Minibinder variants against a Lactobacillales DNA alkylation repair enzyme

Target enzyme, possibly a single domain of it: MFEMKANKANQAPMARYMRNQFQFLGLKTPQRKAASKAFIQASKTVPVAKMMEEIAELYDRDEREYQYVAIDVADANVKRLSFKDVKTLTKYIQVKSWWDTVDTWRKVFGDFVVLHPDEKRAVFDLFYQHDNFWMRRVAILLQLLEKETLDTELLAKAIEYDIDTDEFFIQKAIGWALRNYSKFNPAWVRRFVAEHHLSKLAVREGTKYL

Starting minibinder, 67 residues: GITAEEARERAKKTRAENPDDGSLDHLLTFVPHLIDKFGNPEEAMEVLDIRMKLGKDIISDDDDLDF

Co-folded model of the target and the binder:
């Protein structure tokens, strides 16, 4: 059974950083990545069905770093995933949800979409207009790291659906997506901000570099 | 205990004192959010203090995931 050694000094402060919602081993990213390196490397050669079982088992553990490792396993194997596998993995957005795991999962789904641009709309539709706002945060941020390949129609749809949603994590996501895209298409972002009644938070965050 | 105003001002001061750590920009929005949503300026300051003590590598080594 894969296990990581706790760093007791960091357990309480890391838990408090996440509002005491989760238990922690106390492993910051460099220590966690070192402790999980062999496990993640081994995951690359197991059948995808077995890898998915490993992800599920890690997601059931109490200590938060095991969820981070589960996501790292998925990202390390993203080239081996089918759309059906991706669809299955999206359920974890709604499990033990906080910004730390949601945004890390977003990277996995973003990486998949970059590898499979013909499936971008289908992946977007898994998150778009979902009842759970963490899923909708992923719809807004799906293309976060894209440059010229960003589909502005999808970005506009995601933002427009949630433009009035009274949820910090949604309005912050809108601002973040606009801020990142403004680095590559400032004219589009200026026009979008001018043409919509965005929240104060979304405007401030989204126009920070304009 | 500290007041909500004192907590917000401390977050601004911390960001200003650490100009090279742009990932602290999220604290200028997250600290007020914690105070407004949960009414707990002490928790908001604890989150800030922990971030300063442990650094930015708590969760991710990707600078573009600054929240």
């Amino acid at each position: 059974m894969f296990e990581m050694k706790a760093n007791k000094a960091n357990q309480a402060p890391m838990a408090r950083y996440m509002r005491n919602q989760f238990q922690f081993l106390g492993l910051k990213t460099p220590q966690r990545k070192a402790a999980s390196k062999a496990f993640i490397q081994a995951s690359k050669t197991v059948p995808v069905a077995k890898m998915m079982e490993e992800i599920a088992e890690l997601y059931d553990r109490d200590e938060r770093e095991y969820q981070y490792v589960a996501i790292d396993v998925a990202d390390a194997n993203v080239k081996r995933l089918s759309f059906k596998d991706v669809k299955t993995l999206t359920k974890y957005i709604q499990v033990k949800s906080w910004w730390d795991t949601v945004d890390t999962w977003r990277k996995v789904f973003g990486d998949f979409v970059v590898l499979h641009p013909d499936e971008k709309r289908a992946v977007f539709d898994l998150f778009y207009q979902h009842d759970n706002f963490w899923m909708r945060r992923v719809a807004i941020l799906l293309q976060l790291l894209e440059k010229e390949t960003l589909d502005t129609e999808l970005l506009a749809k995601a933002i427009e659906y949630d433009i009035d949603t009274d949820e910090f994590f949604i309005q912050k996501a809108i601002g973040w997506a606009l801020r990142n895209y403004s680095k590559f298409n400032p004219a589009w972002v200026r026009r979008f901000v001018a043409e919509h009644h965005l929240s104060k938070l979304a405007v401030r965050e989204g126009t920070k570099y304009l | 205990g500290i007041t909500a105003e004192e907590a917000r001002e401390r977050a601004k001061k911390t960001r200003a004192e650490n100009p090279d750590d742009g990932s602290l920009d999220h604290l200028l929005t997250f600290v007020p959010h914690l105070i407004d949503k949960f009414g707990n300026p002490e928790e908001a300051m604890e989150v800030l203090d922990i971030r300063m003590k442990l650094g930015k590598d708590i969760i991710s080594d990707d600078d573009d995931l600054d929240f």

The site combines exposed aromatic side chains with many lysines and arginines. In the starting design, binder helix 2 lies against target F168 and F169, while helix 3 runs along target P13, R16, Y17 and R19. The binder's C-terminal tail then passes target T29 and reaches toward Y68 and W99. Both chains have a T29, so its owner is named each time.

All structures and changes in binding described here are computational predictions, not experimental observations. Each mutant is built on, and compared with, the best design so far, called the working design.

Mutant 1. I50F is predicted to diminish binding sharply. Binder I50, on helix 3, nestles against target P13, R16 and Y17. With phenylalanine there, the complex cannot be modelled reliably, which suggests that a rigid ring is too bulky for this spot.

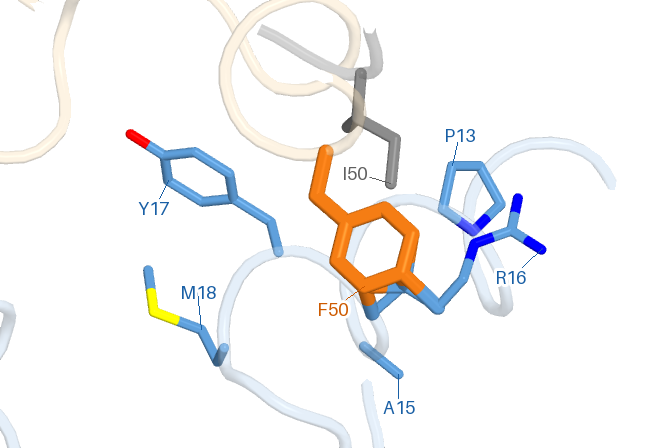
I50F near target P13, R16 and Y17, with the old side chain gray, the new one orange and target residues blue. Throughout, dashed lines are the polar contacts of just the one model drawn; the text goes by what most predictions agree on, which may be fewer bonds.

Mutant 2. I59N ranks about level with the working design and is not kept. In the tail, I59 touches target M18, Y68 and D100, with backbone hydrogen bonds to target T29 and R32. Asparagine loses those bonds and D100 but reaches target W99, while binder L54 gains target P13. The gains may offset the losses.

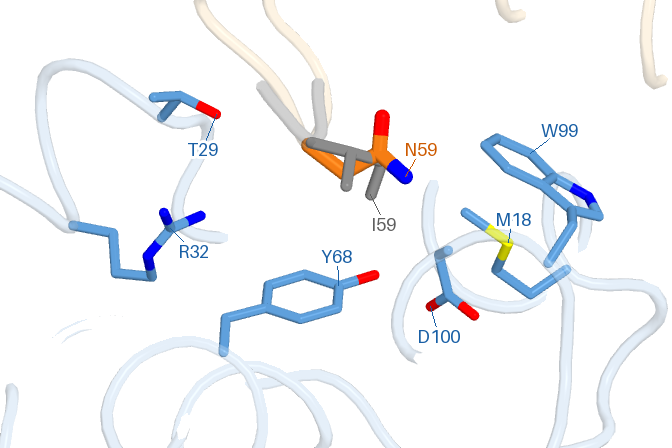
I59N among target M18, T29, R32, Y68, W99 and D100.

Mutant 3. H33S+S60N is computed to be unfavorable. Position 33 on helix 2 still touches target F168, and tail position 60 keeps its backbone hydrogen bond to target T29. Binder T29 switches its hydrogen bond from target K172 to E205. Serine may cover the F168 ring less well than histidine, but the contacts give no clear cause.

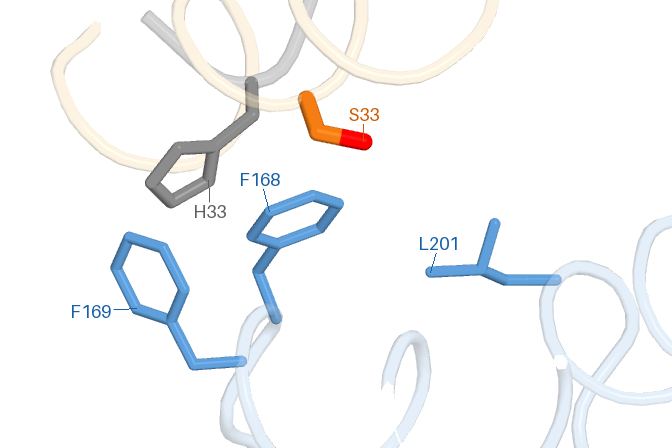
H33S beside target F168, F169 and L201.

Mutant 4. R51P+F67M ranks far lower. In the working design, R51 rests on target Y17 and the terminal F67 lies against target W99 and F169; the mutant has no dependable placement. Proline probably disrupts helix 3, although the loss of the terminal ring may also contribute.

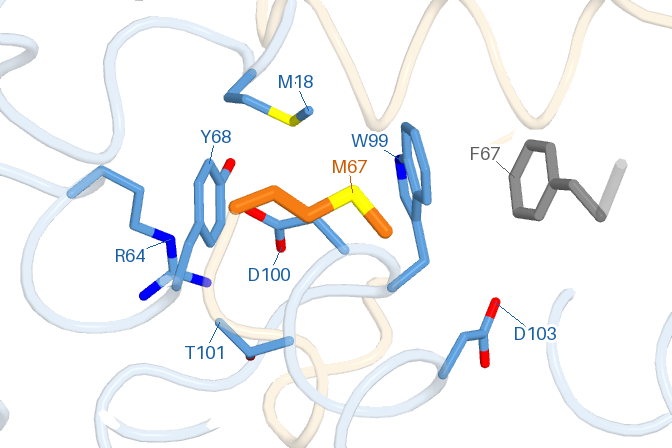
F67M, overlaid on the earlier design's pose, near target Y68, W99 and D100.

Mutant 5. I50D is computed to be strongly unfavorable. No credible bound arrangement replaces isoleucine's contacts with target P13, R16 and Y17. Despite the nearby arginine, burying a carboxylate here is probably costly. Together with I50F, this suggests that both shape and hydrophobicity matter.

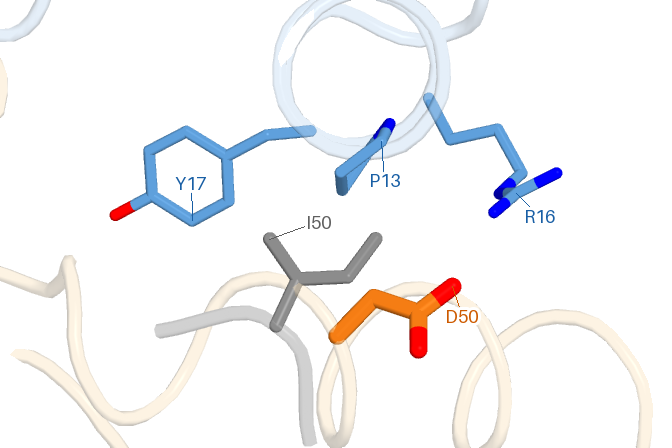
I50D, overlaid on the earlier design's pose, with target P13, R16 and Y17.

Mutant 6. D57A+I58Y is predicted to diminish binding greatly. Binder D57 forms backbone hydrogen bonds with target T29 and touches target P30, while binder I58 sits against target M14 and Y17. Alanine only grazes target K28, and tyrosine trades the hydrophobic contacts for a backbone hydrogen bond to target T29. The start of the tail appears to slip, and either edit could be responsible.

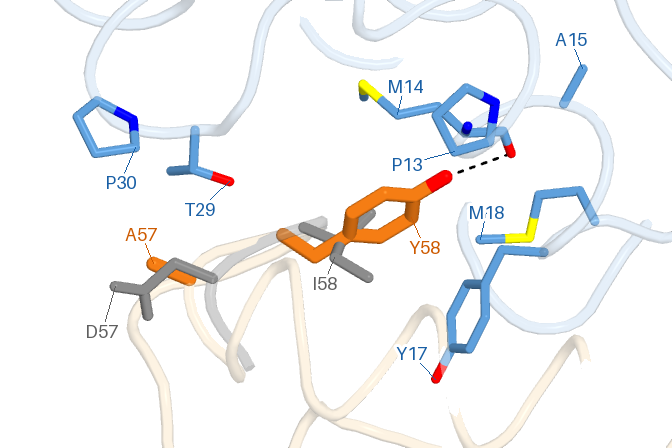
D57A+I58Y near target M14, Y17, T29 and P30.

Mutant 7. V47I+D66N is predicted to boost binding and becomes the working design. Position 47 on helix 3 stays against target Y17, where isoleucine's extra carbon may improve the fit. Tail position 66 gives up its salt bridge to target R179 and has no lasting partner, while binder L34 gains target R19. Neither edit can be credited alone, but that salt bridge appears dispensable.

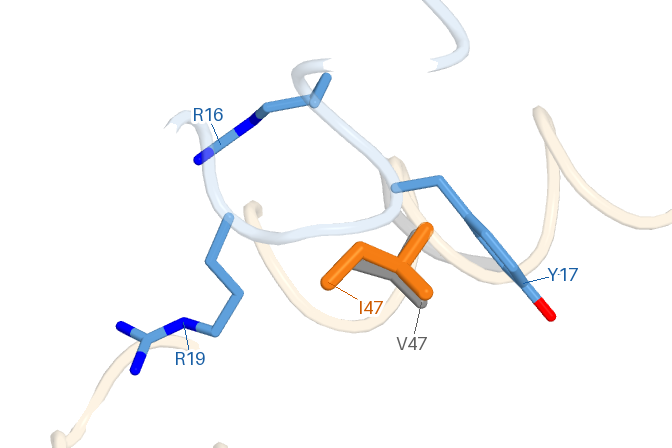
V47I beside target R16, Y17 and R19.

Mutant 8. E43R+F67Y ranks far lower. Binder E43, on helix 3, forms salt bridges with target R16 and R19, and binder F67 touches target W99. The mutant cannot be placed with any certainty. Repulsion from an arginine facing these target arginines is a plausible cause, though the tyrosine's share is unknown.

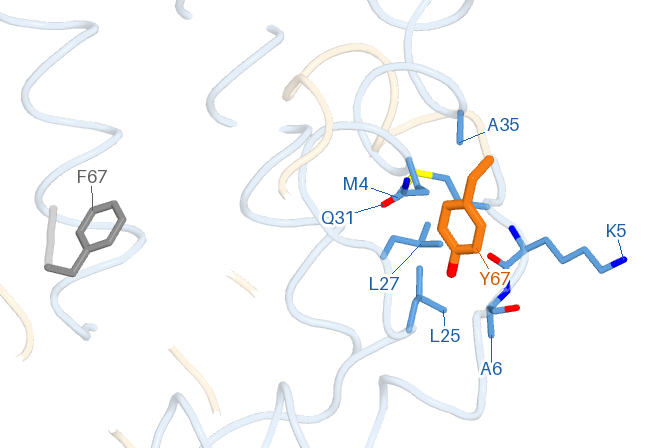
F67Y, overlaid on the earlier design's pose, near target M4, L25, L27 and Q31.

Mutant 9. I58F+I59F is computed to be roughly neutral and is not carried forward. F58 preserves the contacts with target M14 and Y17, so an aromatic ring can fit at that position. F59 keeps target Y68 but loses M18 and the backbone hydrogen bonds to target T29 and R32. The added bulk brings no evident advantage.

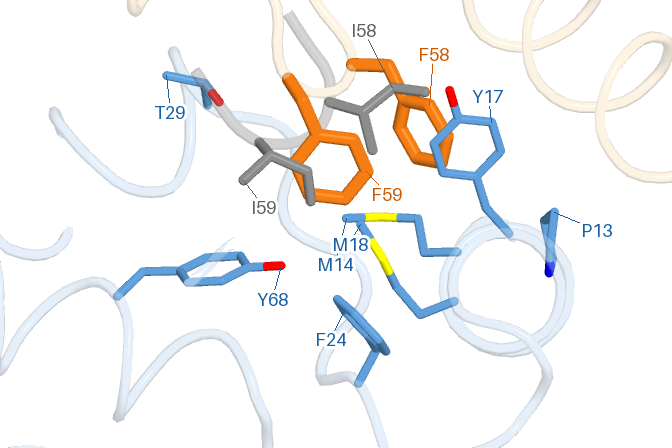
I58F+I59F among target M14, Y17, M18 and Y68.

Mutant 10. D57G+L65I leaves predicted binding about the same, so the working design stands. Glycine loses target P30 but retains the backbone hydrogen bonds with target T29, suggesting that the main chain matters most at 57. Further along the tail, position 65 moves from target K107 to W99 and D103.

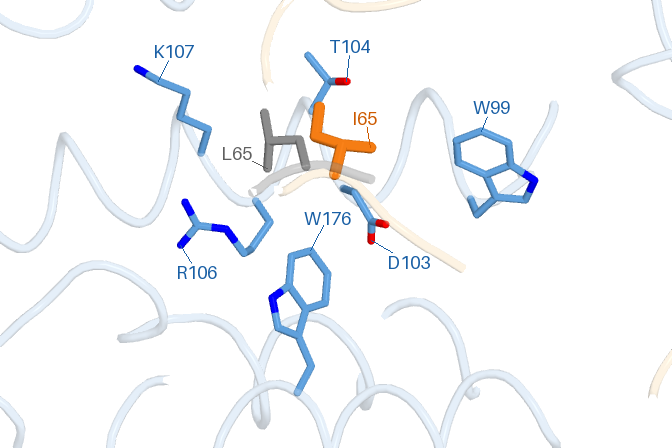
L65I near target W99, D103, T104 and K107.

Mutant 11. F67R ranks about the same and is not kept. The terminal residue leaves target W99 and ends up close to the like charge of target R179. The contacts do not explain why this costs so little, but phenylalanine is apparently not essential here.

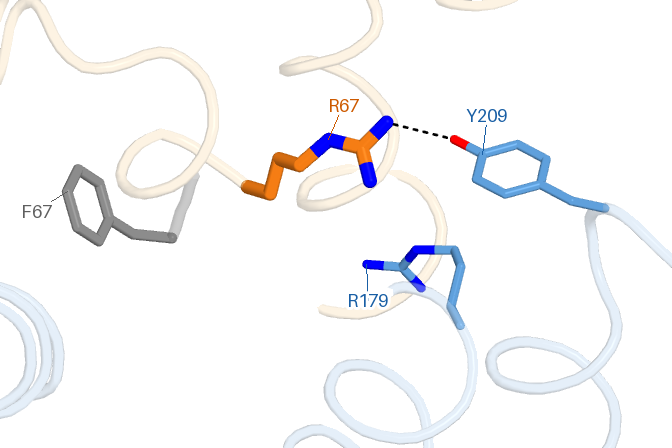
F67R near target R179 and Y209, with the old binder overlaid on the new pose.

Mutant 12. L54D+I59L is computed to be unfavorable. On helix 3, L54 touches target P13 and makes a backbone hydrogen bond to target K28; aspartate exchanges these for a salt bridge with K28. Leucine at 59 loses target M18 and R32 while gaining W99 and D100. Since position 59 tolerates other replacements, the loss of nonpolar contact at 54 is the likelier cause, though it is not isolated.

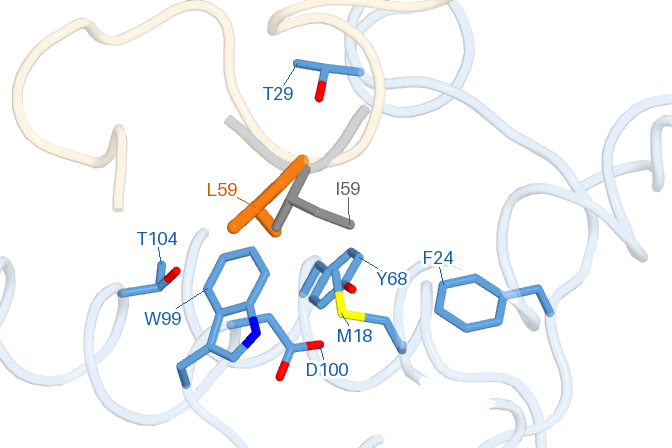
I59L among target M18, T29, Y68, W99 and D100.

Mutant 13. E43D+F67Y is predicted to diminish binding. The shorter acid at 43 keeps the salt bridge to target R16 but no longer reaches R19. Tyrosine at 67 stays on target W99 and adds a hydrogen bond to target R137. Glutamate's reach seems valuable, with the caveat that both edits at 43 come paired with F67Y.

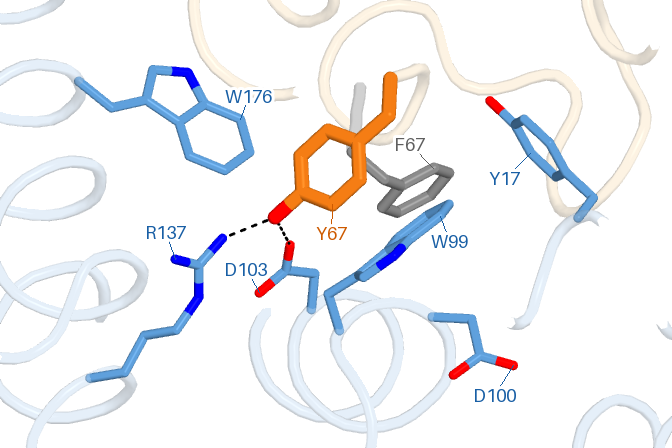
F67Y near target W99, D103, R137 and W176.

Mutant 14. I47V+R51K ranks lower. Both helix 3 positions still touch target Y17, but binder E43 loses its salt bridge to target R16 and its close packing with R19. The smaller side chains may seat the helix less well. This fits a preference for isoleucine at 47, although lysine at 51 could also account for it.

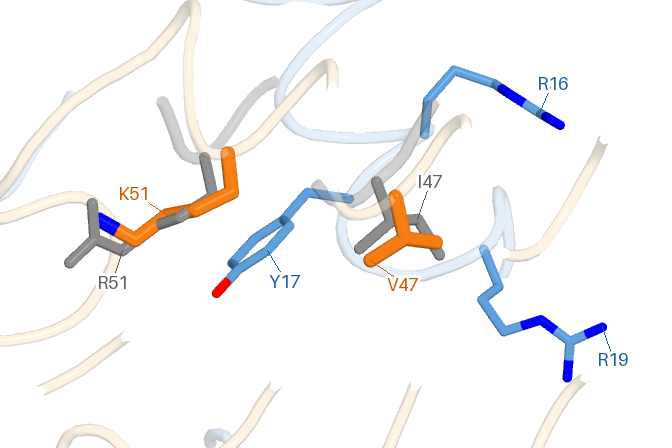
I47V+R51K beside target R16, Y17 and R19.

Mutant 15. G22E is computed to be favorable and joins the working design. Glycine at this helix 2 position has no persistent partner, and glutamate only brushes target Y209, so direct contact explains little. Glutamate may stabilize the helix or complement the site's positive charge.

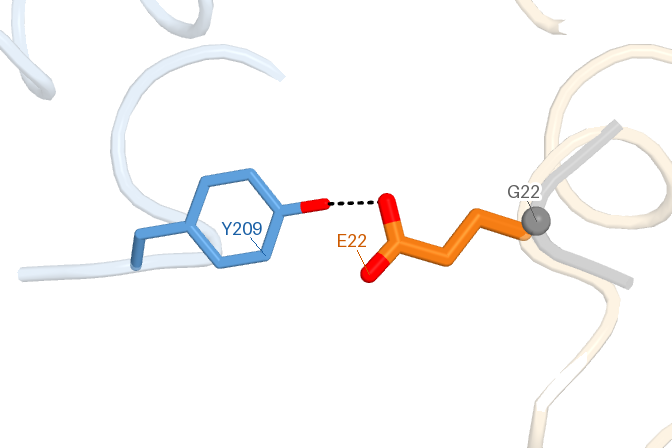
G22E beside target Y209.

Mutant 16. T29Y+I47K is predicted to diminish binding severely. Binder T29, on helix 2, fits among target F168, K172, L201 and E205, and binder I47 covers target Y17. No trustworthy complex emerges for the mutant. Tyrosine may overcrowd its niche, and lysine brings positive charge near target R16 and R19; either could be enough.

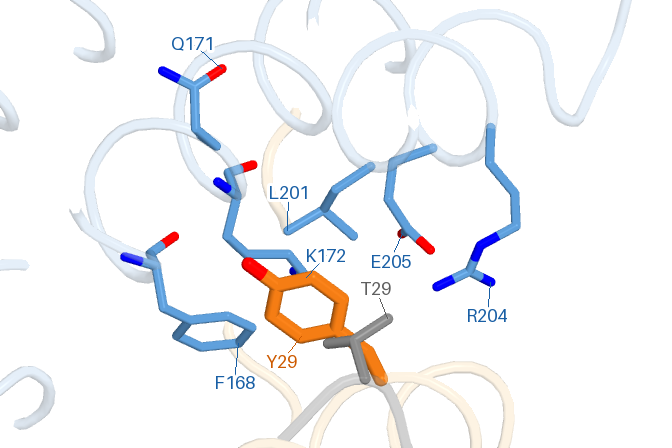
T29Y, overlaid on the earlier design's pose, among target F168, K172, L201 and E205.

Mutant 17. L65I+F67P ranks higher, and both edits are kept. Where L65 only skims the surface, I65 settles against target W99, D100, D103 and T104. P67 keeps target W99 and adds backbone hydrogen bonds to target R137 and K172, while binder N66 gains a backbone bond to target D103. Branched isoleucine and rigid proline may order the tail. L65I also appears in the neutral mutant 10, which hints at a role for proline or the pairing without establishing it.

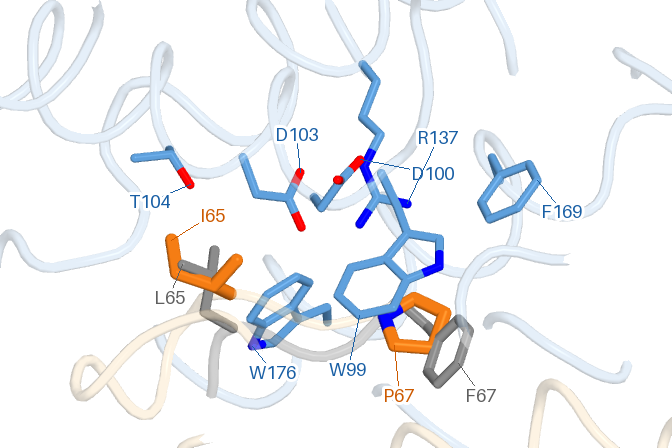
L65I+F67P among target W99, D100, D103, T104 and R137.

The best design overall is mutant 17, which carries G22E+V47I+L65I+D66N+F67P, ranks far higher than the start and has a confidently modelled interface.

Final sequence: GITAEEARERAKKTRAENPDDESLDHLLTFVPHLIDKFGNPEEAMEILDIRMKLGKDIISDDDDINP

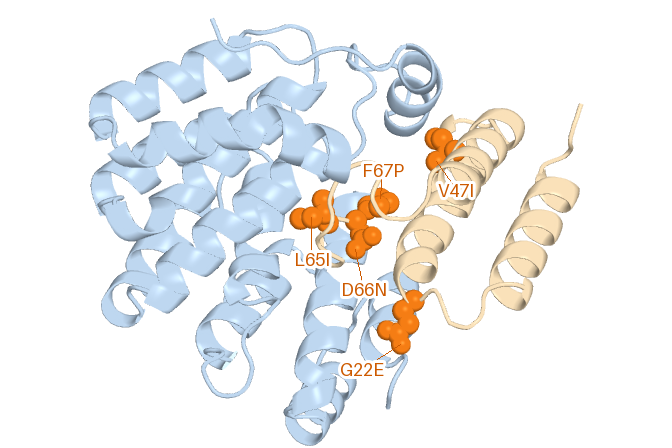
The final complex, with the target pale blue, the binder pale orange and the side chains that differ from the start as orange spheres.

The predictions favor a binder that covers target P13 and Y17 with medium-sized aliphatic side chains from helix 3: isoleucine at 47 and 50 and leucine at 54, with R51 alongside. A glutamate at binder 43 is long enough to reach both target R16 and R19. On helix 2, they favor a compact residue such as threonine at 29, with F30 and H33 against target F168, and glutamate over glycine at 22. The tail does best when its backbone can hydrogen-bond to target T29, R137 and K172, with hydrophobic contact at 58 and with I65 and P67 against target W99. Binder positions 59 and 67 accept varied side chains.

The clearest things to avoid are an aromatic ring or an acid at binder 50. Paired edits also argue, less directly, against proline within helix 3, positive charge at 43 or 47, a shorter acid at 43, an acid at 54, bulk at 29, and changes that pull binder 57 and 58 away from target T29, M14 and Y17.